Improving a nanobody against archaeal ribosomal protein eL33

The starting design is a nanobody of 119 residues that sits against the strands and neighbouring loops of eL33, a protein of the large ribosomal subunit in Archaea. All structures and binding effects described here come from a model's predictions, with no laboratory measurement behind them.

Target sequence: MKGIILNYARGKHNQRNHHMLIEIEGVKSREEASRFIGRKVIWKSKTGKKIMGKIVKPHGEKGVVRARFDIGLPGQALGDEVLIR

Starting nanobody, numbered sequentially rather than by an antibody scheme: EVQLVESGGGLVQPGGSLRLSCAASGFTFSSYTMSWVRQAPGKGLEWVSYIGGYSGITNYADSVKGRFTISRDNSKNTLYLQMNSLRAEDTASYYCARKSYSSGGFDVWGQGTLVTVSS

Computed backbone of the complex, before any changes:
């Protein structure tokens, strides 16, 4: 399952950015998004480094989730894909 | 057939405004993150902005933040870029692109629309 990292969940200036908003492929509603709570997410950098996280809750009513990553994601992760297990 | 067709480009003076449109067909427009990417003459591609499918969550390159607004109308399968306070350095071909969930890049591109900012 794949998703797109849309933005940081809060503040984008000089912050540790552990929380990200993710749009999941084919997910259109909060109800569908809720089924993903607890799933692992993996972002892979261009150099092959993996940063892991977990979906913690839906965000809004339109199928976006909030995921908390073990370490903050760099700005290059914005607009990039993530793997959802 | 999946298609993206841009329109709205033209010649405009510095400080002016333009609104670009991108008509989408052949796919479920509302399920895809869509993006604007530009290419100045003789330069590489520069990402400008994207907008989430159903969510409408936006992001912008620092170079356009506060001057450009991306939007979409999912009922009309159309992506927009409102460009205000245009500068000479905004001169470029502007492309509408669909974000791929599979490859991490853009898998569908329009042919582009030329914006020239010149006095």
């Amino acid at each position: 399952m794949k998703g797109i990292i849309l933005n940081y969940a809060r503040g984008k200036h000089n912050q540790r950015n552990h929380h990200m908003l993710i749009e999941i492929e084919g997910v259109k509603s909060r109800e569908e998004a809720s089924r993903f709570i607890g799933r692992k997410v993996i972002w892979k950098s261009k150099t092959g480094k993996k940063i892991m996280g977990k979906i913690v809750k839906p965000h809004g009513e339109k199928g976006v989730v909030r995921a908390r990553f073990d370490i903050g994601l760099p700005g290059q992760a914005l607009g990039d894909e993530v793997l959802i297990r | 057939e999946v298609q993206l067709v841009e329109s709205g480009g033209g010649l405009v003076q510095p400080g002016g405004s333009l609104r670009l449109s991108c008509a989408a067909s052949g796919f479920t427009f509302s399920s895809y993150t869509m993006s604007w990417v530009r290419q100045a003459p003789g330069k590489g591609l520069e990402w400008v902005s994207y907008i989430g499918g159903y969510s409408g969550i936006t992001n912008y390159a620092d170079s356009v933040k506060g001057r450009f607004t991306i939007s979409r109308d999912n009922s009309k399968n159309t992506l927009y870029l409102q460009m205000n306070s245009l500068r000479a350095e905004d001169t470029a071909s502007y492309y509408c692109a669909r974000k791929s969930y599979s490859s991490g890049g853009f898998d569908v591109w329009g042919q582009g629309t030329l914006v020239t900012v010149s006095s």

The binder's CDR2 covers target Leu6 with Tyr50 and Ile57, rests Tyr54 against target Lys28, and hydrogen bonds to target Asn7 through the backbone of Thr58. In CDR3, Lys99 and Tyr101 lie against target Ile4, while the loop's backbone bonds to target Lys2 and Glu81. Target Glu23 is a polar hub, accepting hydrogen bonds from the binder's Thr33, Ser55 and Tyr101 and from the backbone of Gly53. Each candidate is made from the best design so far, the incumbent, and compared with it.

The first candidate carries T33V in CDR1, and its predicted binding is stronger. Thr33 hydrogen bonds to target Glu23, whereas valine, with a methyl in place of the hydroxyl, leans on target Ile4. A nonpolar contact seems to be worth more here than another bond to an already well-served glutamate. Val33 is carried forward.

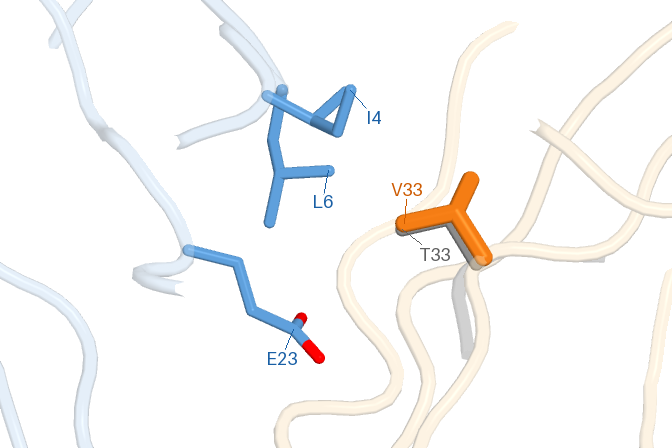
T33V beside target Ile4, Leu6 and Glu23, with the old side chain in gray, the new one in orange and target residues in blue. Each close-up shows one of several predicted models, with close polar atoms joined by dashes; a bond that most other predictions lack is treated as absent in the text.

Pairing N59Q in CDR2 with K99G in CDR3 is predicted to destabilize the complex severely. Asn59 only grazes target Leu6, Asn7 and Leu78, but Lys99 lies along target Ile4 and bonds to the backbone of target Gly79. Losing the lysine side chain is the likelier cause, although the candidate has no reliable modelled placement to confirm it. Both swaps are discarded.

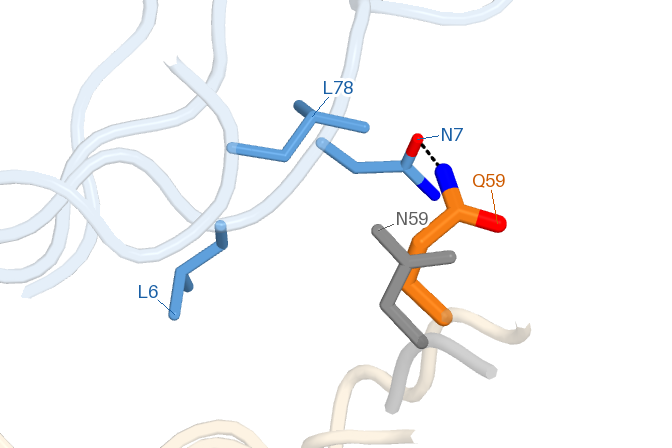
N59Q with target Leu6, Asn7 and Leu78.

With G53E and T58P in CDR2, predicted binding is far weaker. Both original residues bond through their backbones, Gly53 to target Glu23 and Thr58 to target Asn7. The new contacts are uncertain, but glutamate would bring bulk and negative charge toward Glu23, while proline removes a backbone hydrogen bond donor. Either could be responsible, and the incumbent stays.

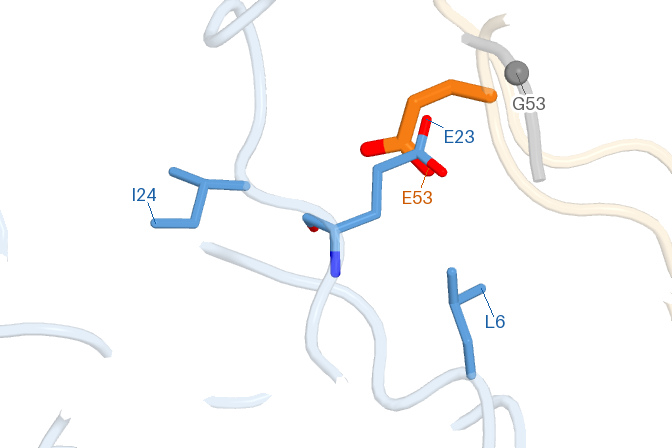
G53E laid onto the incumbent's pose, near target Leu6, Glu23 and Ile24.

The CDR2 swaps Y50H and Y54R are together predicted to stabilize the complex. His50 keeps the tyrosine's packing and hydrogen bond at target Leu6 but gives up its contacts with target Leu78 and Gly79. Arg54, like the tyrosine before it, bonds through its backbone to target Glu23 and touches target Lys28, now bringing like charges close. Elsewhere, binder Val33 gains contact with target Leu6 and binder Asn59 with target Asn7, while binder Ser55 loses its bond to Glu23. The smaller histidine may let its neighbours settle closer, though this candidate cannot separate the swaps. Both join the incumbent.

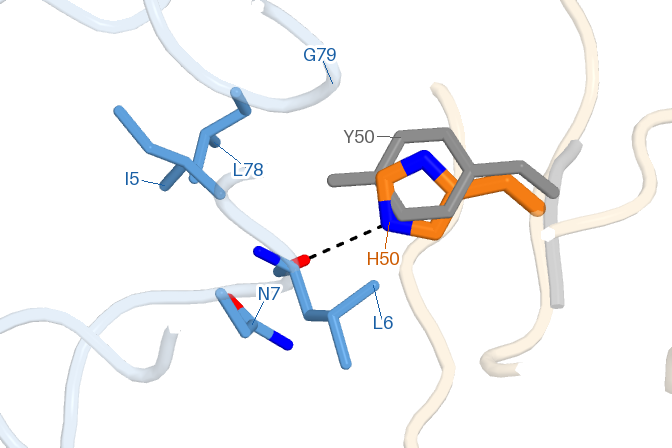
Y50H among target Ile5, Leu6, Asn7, Leu78 and Gly79.

S103T in CDR3 is predicted to be tolerated, with essentially no change. Serine and threonine alike only brush target Glu81, so the added methyl appears to have little to do. Some contacts shift elsewhere, including a restored bond from binder Ser55 to target Glu23, without net benefit. The incumbent keeps Ser103.

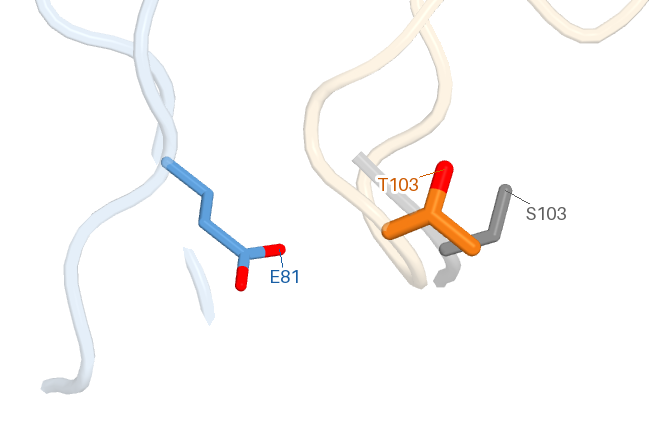
S103T next to target Glu81.

The next candidate combines G53A with Y101F and is predicted to be very damaging. In the incumbent, Gly53 bonds to target Glu23, and Tyr101 spreads over target Lys2, Gly3, Ile4 and Glu25. No trustworthy arrangement emerges for the candidate. Phenylalanine preserves the ring, so suspicion falls more on alanine, whose methyl could crowd the loop or restrict its shape. Neither swap is kept.

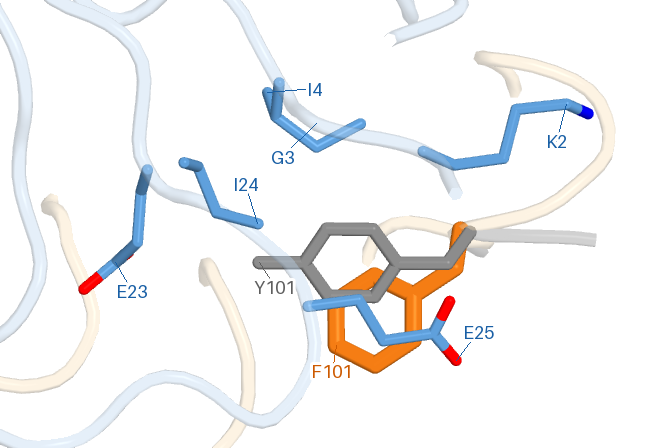
Y101F placed on the incumbent's pose, with target Lys2, Gly3, Ile4, Glu23 and Glu25.

When G53N accompanies S102R, predicted binding is much weaker. Asn53 retains the backbone bond to target Glu23 and adds packing against it. Arg102 forms a salt bridge with target Glu25, where serine merely skims target Lys2 and Glu81. These contacts look favorable and do not explain the result. Strain from replacing glycine is one possibility, and the incumbent stands.

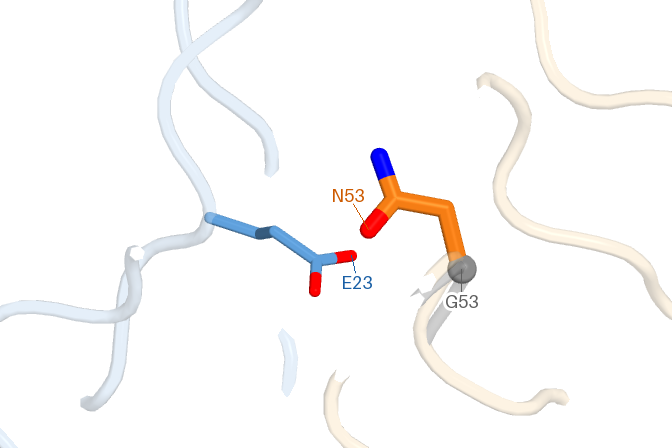
G53N beside target Glu23.

G53V together with S102T is predicted to destabilize the complex greatly, and is set aside. The model cannot place this candidate with confidence. Threonine is a modest change at a lightly engaged position, whereas valine puts a branched side chain where the binder's backbone meets target Glu23. The pattern so far suggests that position 53 needs glycine's small size or backbone freedom.

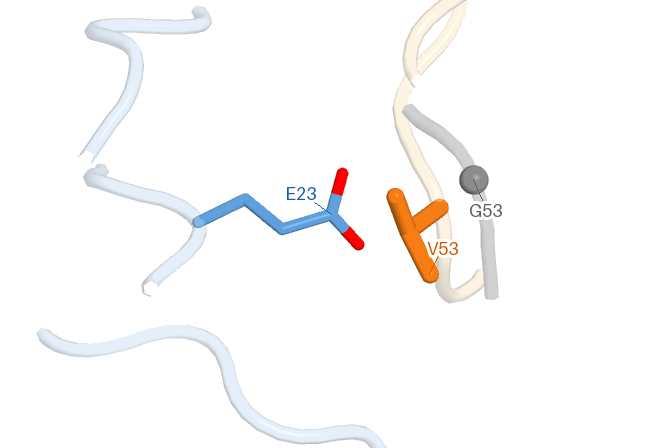
G53V overlaid on the incumbent's pose at target Glu23.

For G52A with Y101R, predicted binding is far weaker, leaving the incumbent unchanged. Gly52 makes only faint contact with target Leu6 and Glu23, which need not mean there is room for a side chain. Arginine at 101 might seem suited to target Glu25, but it removes the aromatic ring that covers target Lys2 through Ile4. Without a dependable structure, either swap could be at fault.

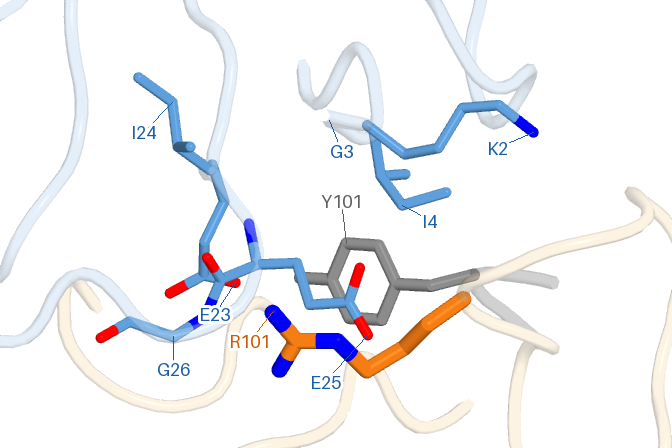
Y101R set onto the incumbent's pose, near target Lys2, Gly3, Ile4, Glu23 and Glu25.

A candidate bearing R54Y and S102G is predicted to be damaging. Tyr54 still touches target Lys28 and removes the pairing of like charges, but the backbone bond from position 54 to target Glu23 is lost. Binder Ser55 regains its bond to that glutamate, and Gly102 adds a backbone bond to target Glu81. The contacts give no clear cause, though glycine may loosen CDR3. Arg54 and Ser102 remain.

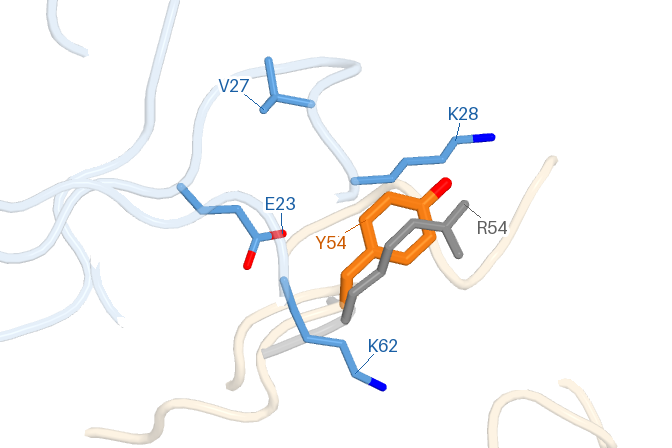
R54Y with target Glu23, Val27, Lys28 and Lys62.

On its own, K99Y is predicted to be severely damaging. Lysine offers a slender hydrocarbon stem to target Ile4 and a hydrogen bond to the backbone of target Gly79. Where tyrosine would sit is unresolved, but its broad, rigid ring probably cannot fit the same way. This single swap ties the loss directly to position 99, and lysine is retained.

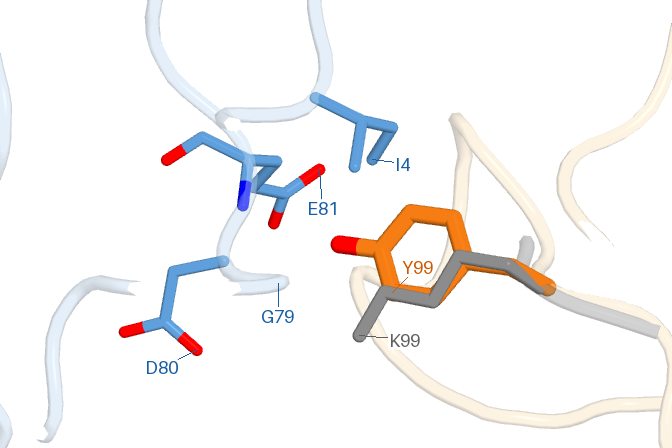
K99Y superimposed on the incumbent's pose, beside target Ile4, Gly79, Asp80 and Glu81.

Introducing H50M and R54K makes predicted binding weaker. Met50 touches target Leu6, Leu78 and Gly79 but lacks histidine's bond to the Leu6 backbone, which binder Asn59 now engages. Lys54 rests against target Lys28 and Lys62 and loses the backbone bond to target Glu23. The missing bond at 50 or the extra positive neighbour at 54 could account for the decline. Neither swap goes forward.

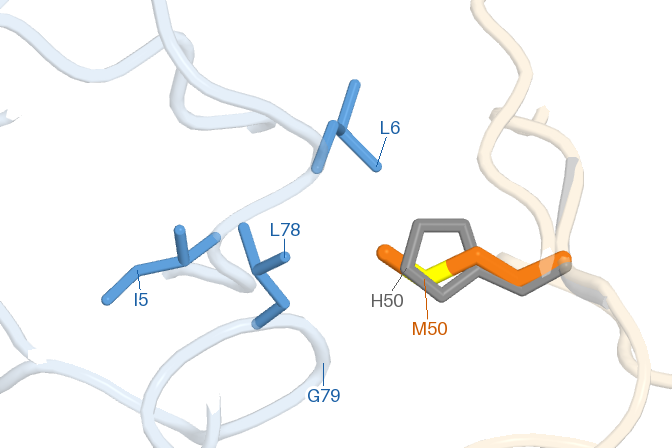
H50M among target Ile5, Leu6, Leu78 and Gly79.

G52K and S102I are jointly predicted to destabilize the complex sharply. Both original residues make little contact, Gly52 near target Leu6 and Glu23, and Ser102 near target Lys2 and Glu81. The candidate finds no convincing position on the target, perhaps because a long lysine cannot fit so near the middle of the interface. The incumbent holds.

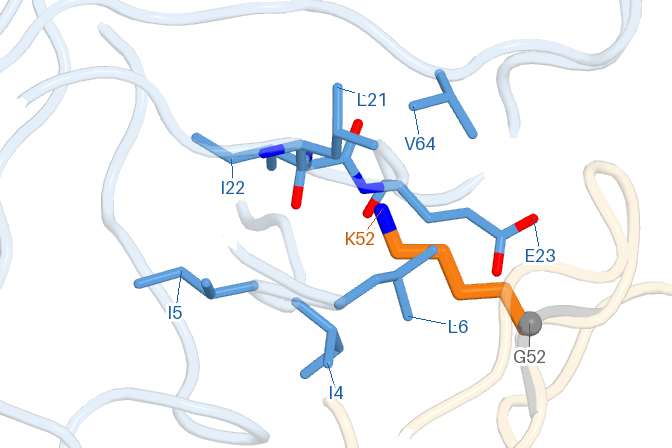
G52K laid onto the incumbent's pose, with target Ile4, Leu6, Leu21, Glu23 and Val64.

At the same positions, G52H with S102Y gives much weaker predicted binding and is dropped. Rings replace small residues that scarcely reach the target, and the resulting contacts cannot be assigned reliably. Crowding against target Leu6 and Glu23 would fit each replacement of binder Gly52 so far, although Tyr102 may contribute.

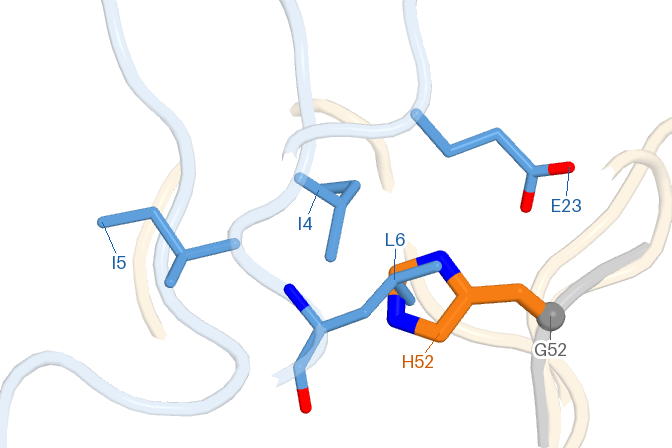
G52H placed on the incumbent's pose, near target Ile4, Ile5, Leu6 and Glu23.

The CDR3 pair K99N and Y101I is predicted to be highly damaging. Asn99 preserves the bond to the target Gly79 backbone but no longer lies against target Ile4. Ile101 reaches target Ile4 and Glu25, yet leaves target Lys2 and Gly3 without the ring's cover. Reduced packing is a plausible cause, and hydrogen bonds gained by binder Ser55 and Ser102 do not make up the loss. The incumbent is unchanged.

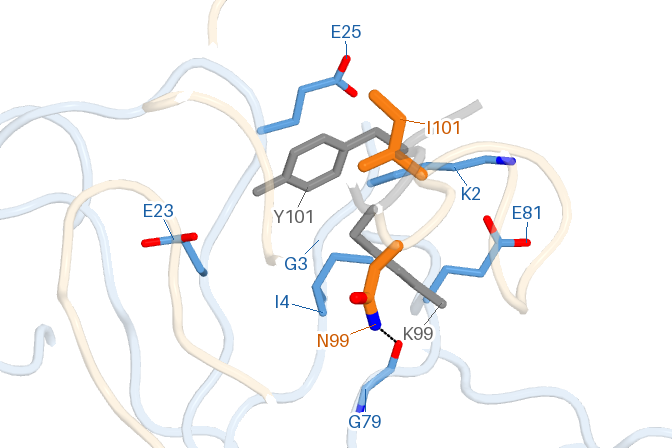
Y101I and K99N with target Lys2, Gly3, Ile4, Glu25 and Gly79.

Combining G52V and I57V leaves predicted binding far weaker, so neither is adopted. Ile57 fills a nonpolar patch formed by target Leu6, Leu21 and Val64, which a shorter valine might cover less well. Valine at 52 adds bulk where glycine has none. The candidate's geometry is too uncertain to distinguish these explanations.

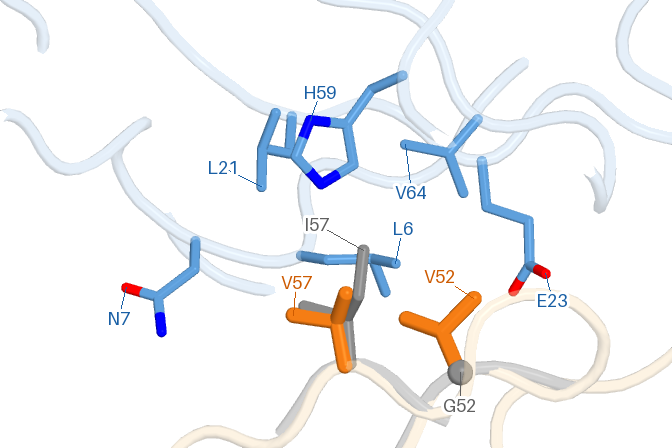
I57V and G52V overlaid on the incumbent's pose, beside target Leu6, Leu21, Glu23 and Val64.

T58D with N59Q, both in CDR2, is predicted to be advantageous. Asp58 keeps threonine's backbone bond to target Asn7. Gln59 maintains asparagine's contact with Asn7, adds a hydrogen bond to it and extends to target Leu78, while binder Arg54 loses its backbone bond to target Glu23. The longer reach at 59 may help, though aspartate's share is unknown. Both swaps enter the incumbent, and the result suggests that K99G was the main problem when N59Q appeared earlier.

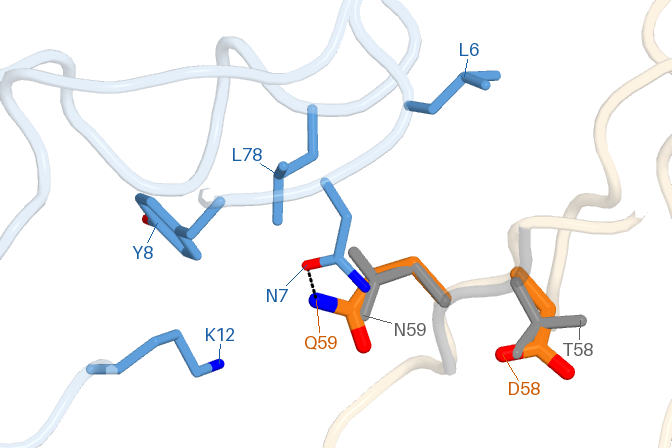
N59Q and T58D with target Leu6, Asn7, Tyr8, Lys12 and Leu78.

H50Y restores the starting residue and is predicted to destabilize the complex. Tyrosine keeps histidine's interactions with target Leu6 and regains those with target Leu78 and Gly79. Its neighbours lose out, however: binder Val33 parts from target Leu6, binder Ile57 from target Leu21, and binder Asp58 loses its bond to target Asn7. The larger ring apparently improves its own contacts at the expense of the surrounding fit. His50 stays, now supported by a single-swap comparison.

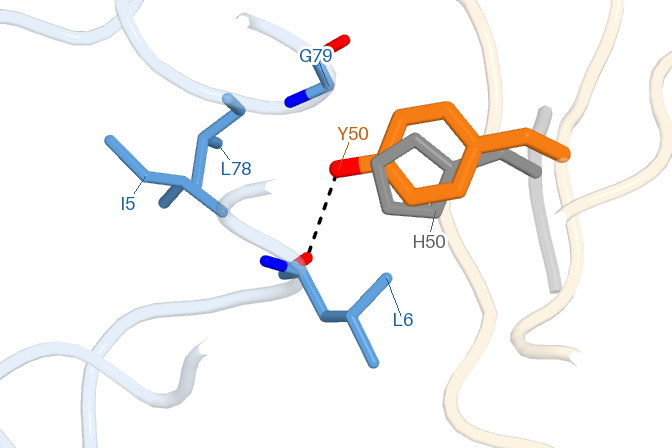
H50Y beside target Ile5, Leu6, Leu78 and Gly79.

With Q59L and Y101F, predicted binding is stronger. Leu59 gives up glutamine's contacts with target Asn7 and keeps the one with target Leu78, a natural nonpolar partner. Phe101 covers the same residues as tyrosine and also presses against target Glu23. Either swap may lower the cost of burying polar groups, and both are kept. Since phenylalanine is acceptable here, G53A looks the more likely cause of the earlier loss involving Y101F.

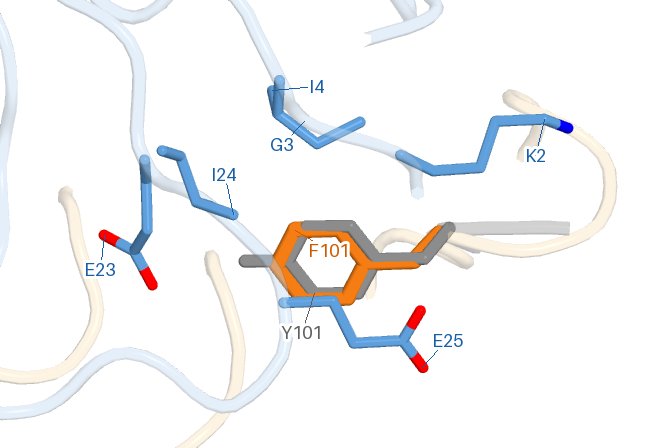
Y101F with target Lys2, Gly3, Ile4, Glu23 and Glu25.

This candidate is the best design overall, with predicted binding far stronger than at the start and a confidently modelled interface. It carries T33V, Y50H, Y54R, T58D, N59L and Y101F.

Final sequence: EVQLVESGGGLVQPGGSLRLSCAASGFTFSSYVMSWVRQAPGKGLEWVSHIGGRSGIDLYADSVKGRFTISRDNSKNTLYLQMNSLRAEDTASYYCARKSFSSGGFDVWGQGTLVTVSS

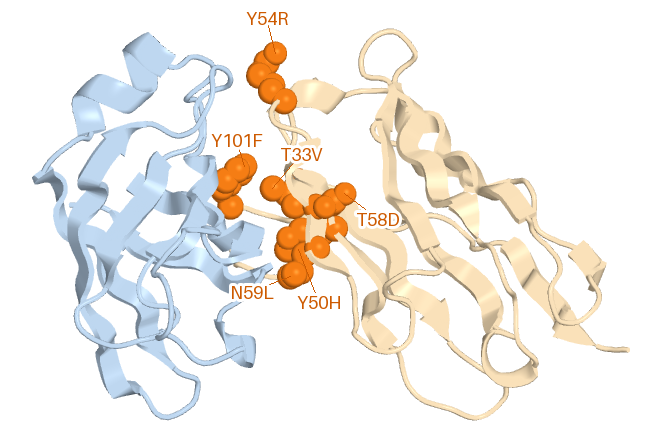
The whole final complex, with the target in pale blue, the binder in pale orange and side chains that differ from the start as orange spheres.

Against eL33, the predictions favor closely fitted nonpolar cover over target Ile4, Leu6 and their surroundings. In the binder, that means a small valine at 33 touching both, isoleucine at 57 against target Leu6, Leu21 and Val64, leucine at 59 against target Leu78, and an aromatic ring at 101 across target Lys2 through Ile4. Histidine is preferred at 50, where it is compact and bonds to the target Leu6 backbone. Lysine is preferred at 99, where it combines packing on target Ile4 with a bond to target Gly79. The binder's backbone at 53, 58, 102 and 104 supplies hydrogen bonds to target Glu23, Asn7, Lys2 and Glu81, respectively. Binder Arg54, Asp58, Leu59 and Phe101 each arrive in a pair of swaps, so their individual value is less certain.

The predictions also favor leaving binder Gly52 and Gly53 alone, since every candidate replacing either fares far worse, though always alongside another swap. They argue against tyrosine at 50 and replacement of Lys99, and more tentatively against proline at 58 or loss of the ring at 101. An added hydrogen bond or salt bridge is too little reason to keep a swap, because predicted binding on this surface appears to depend more on how well the loops fit together against the target.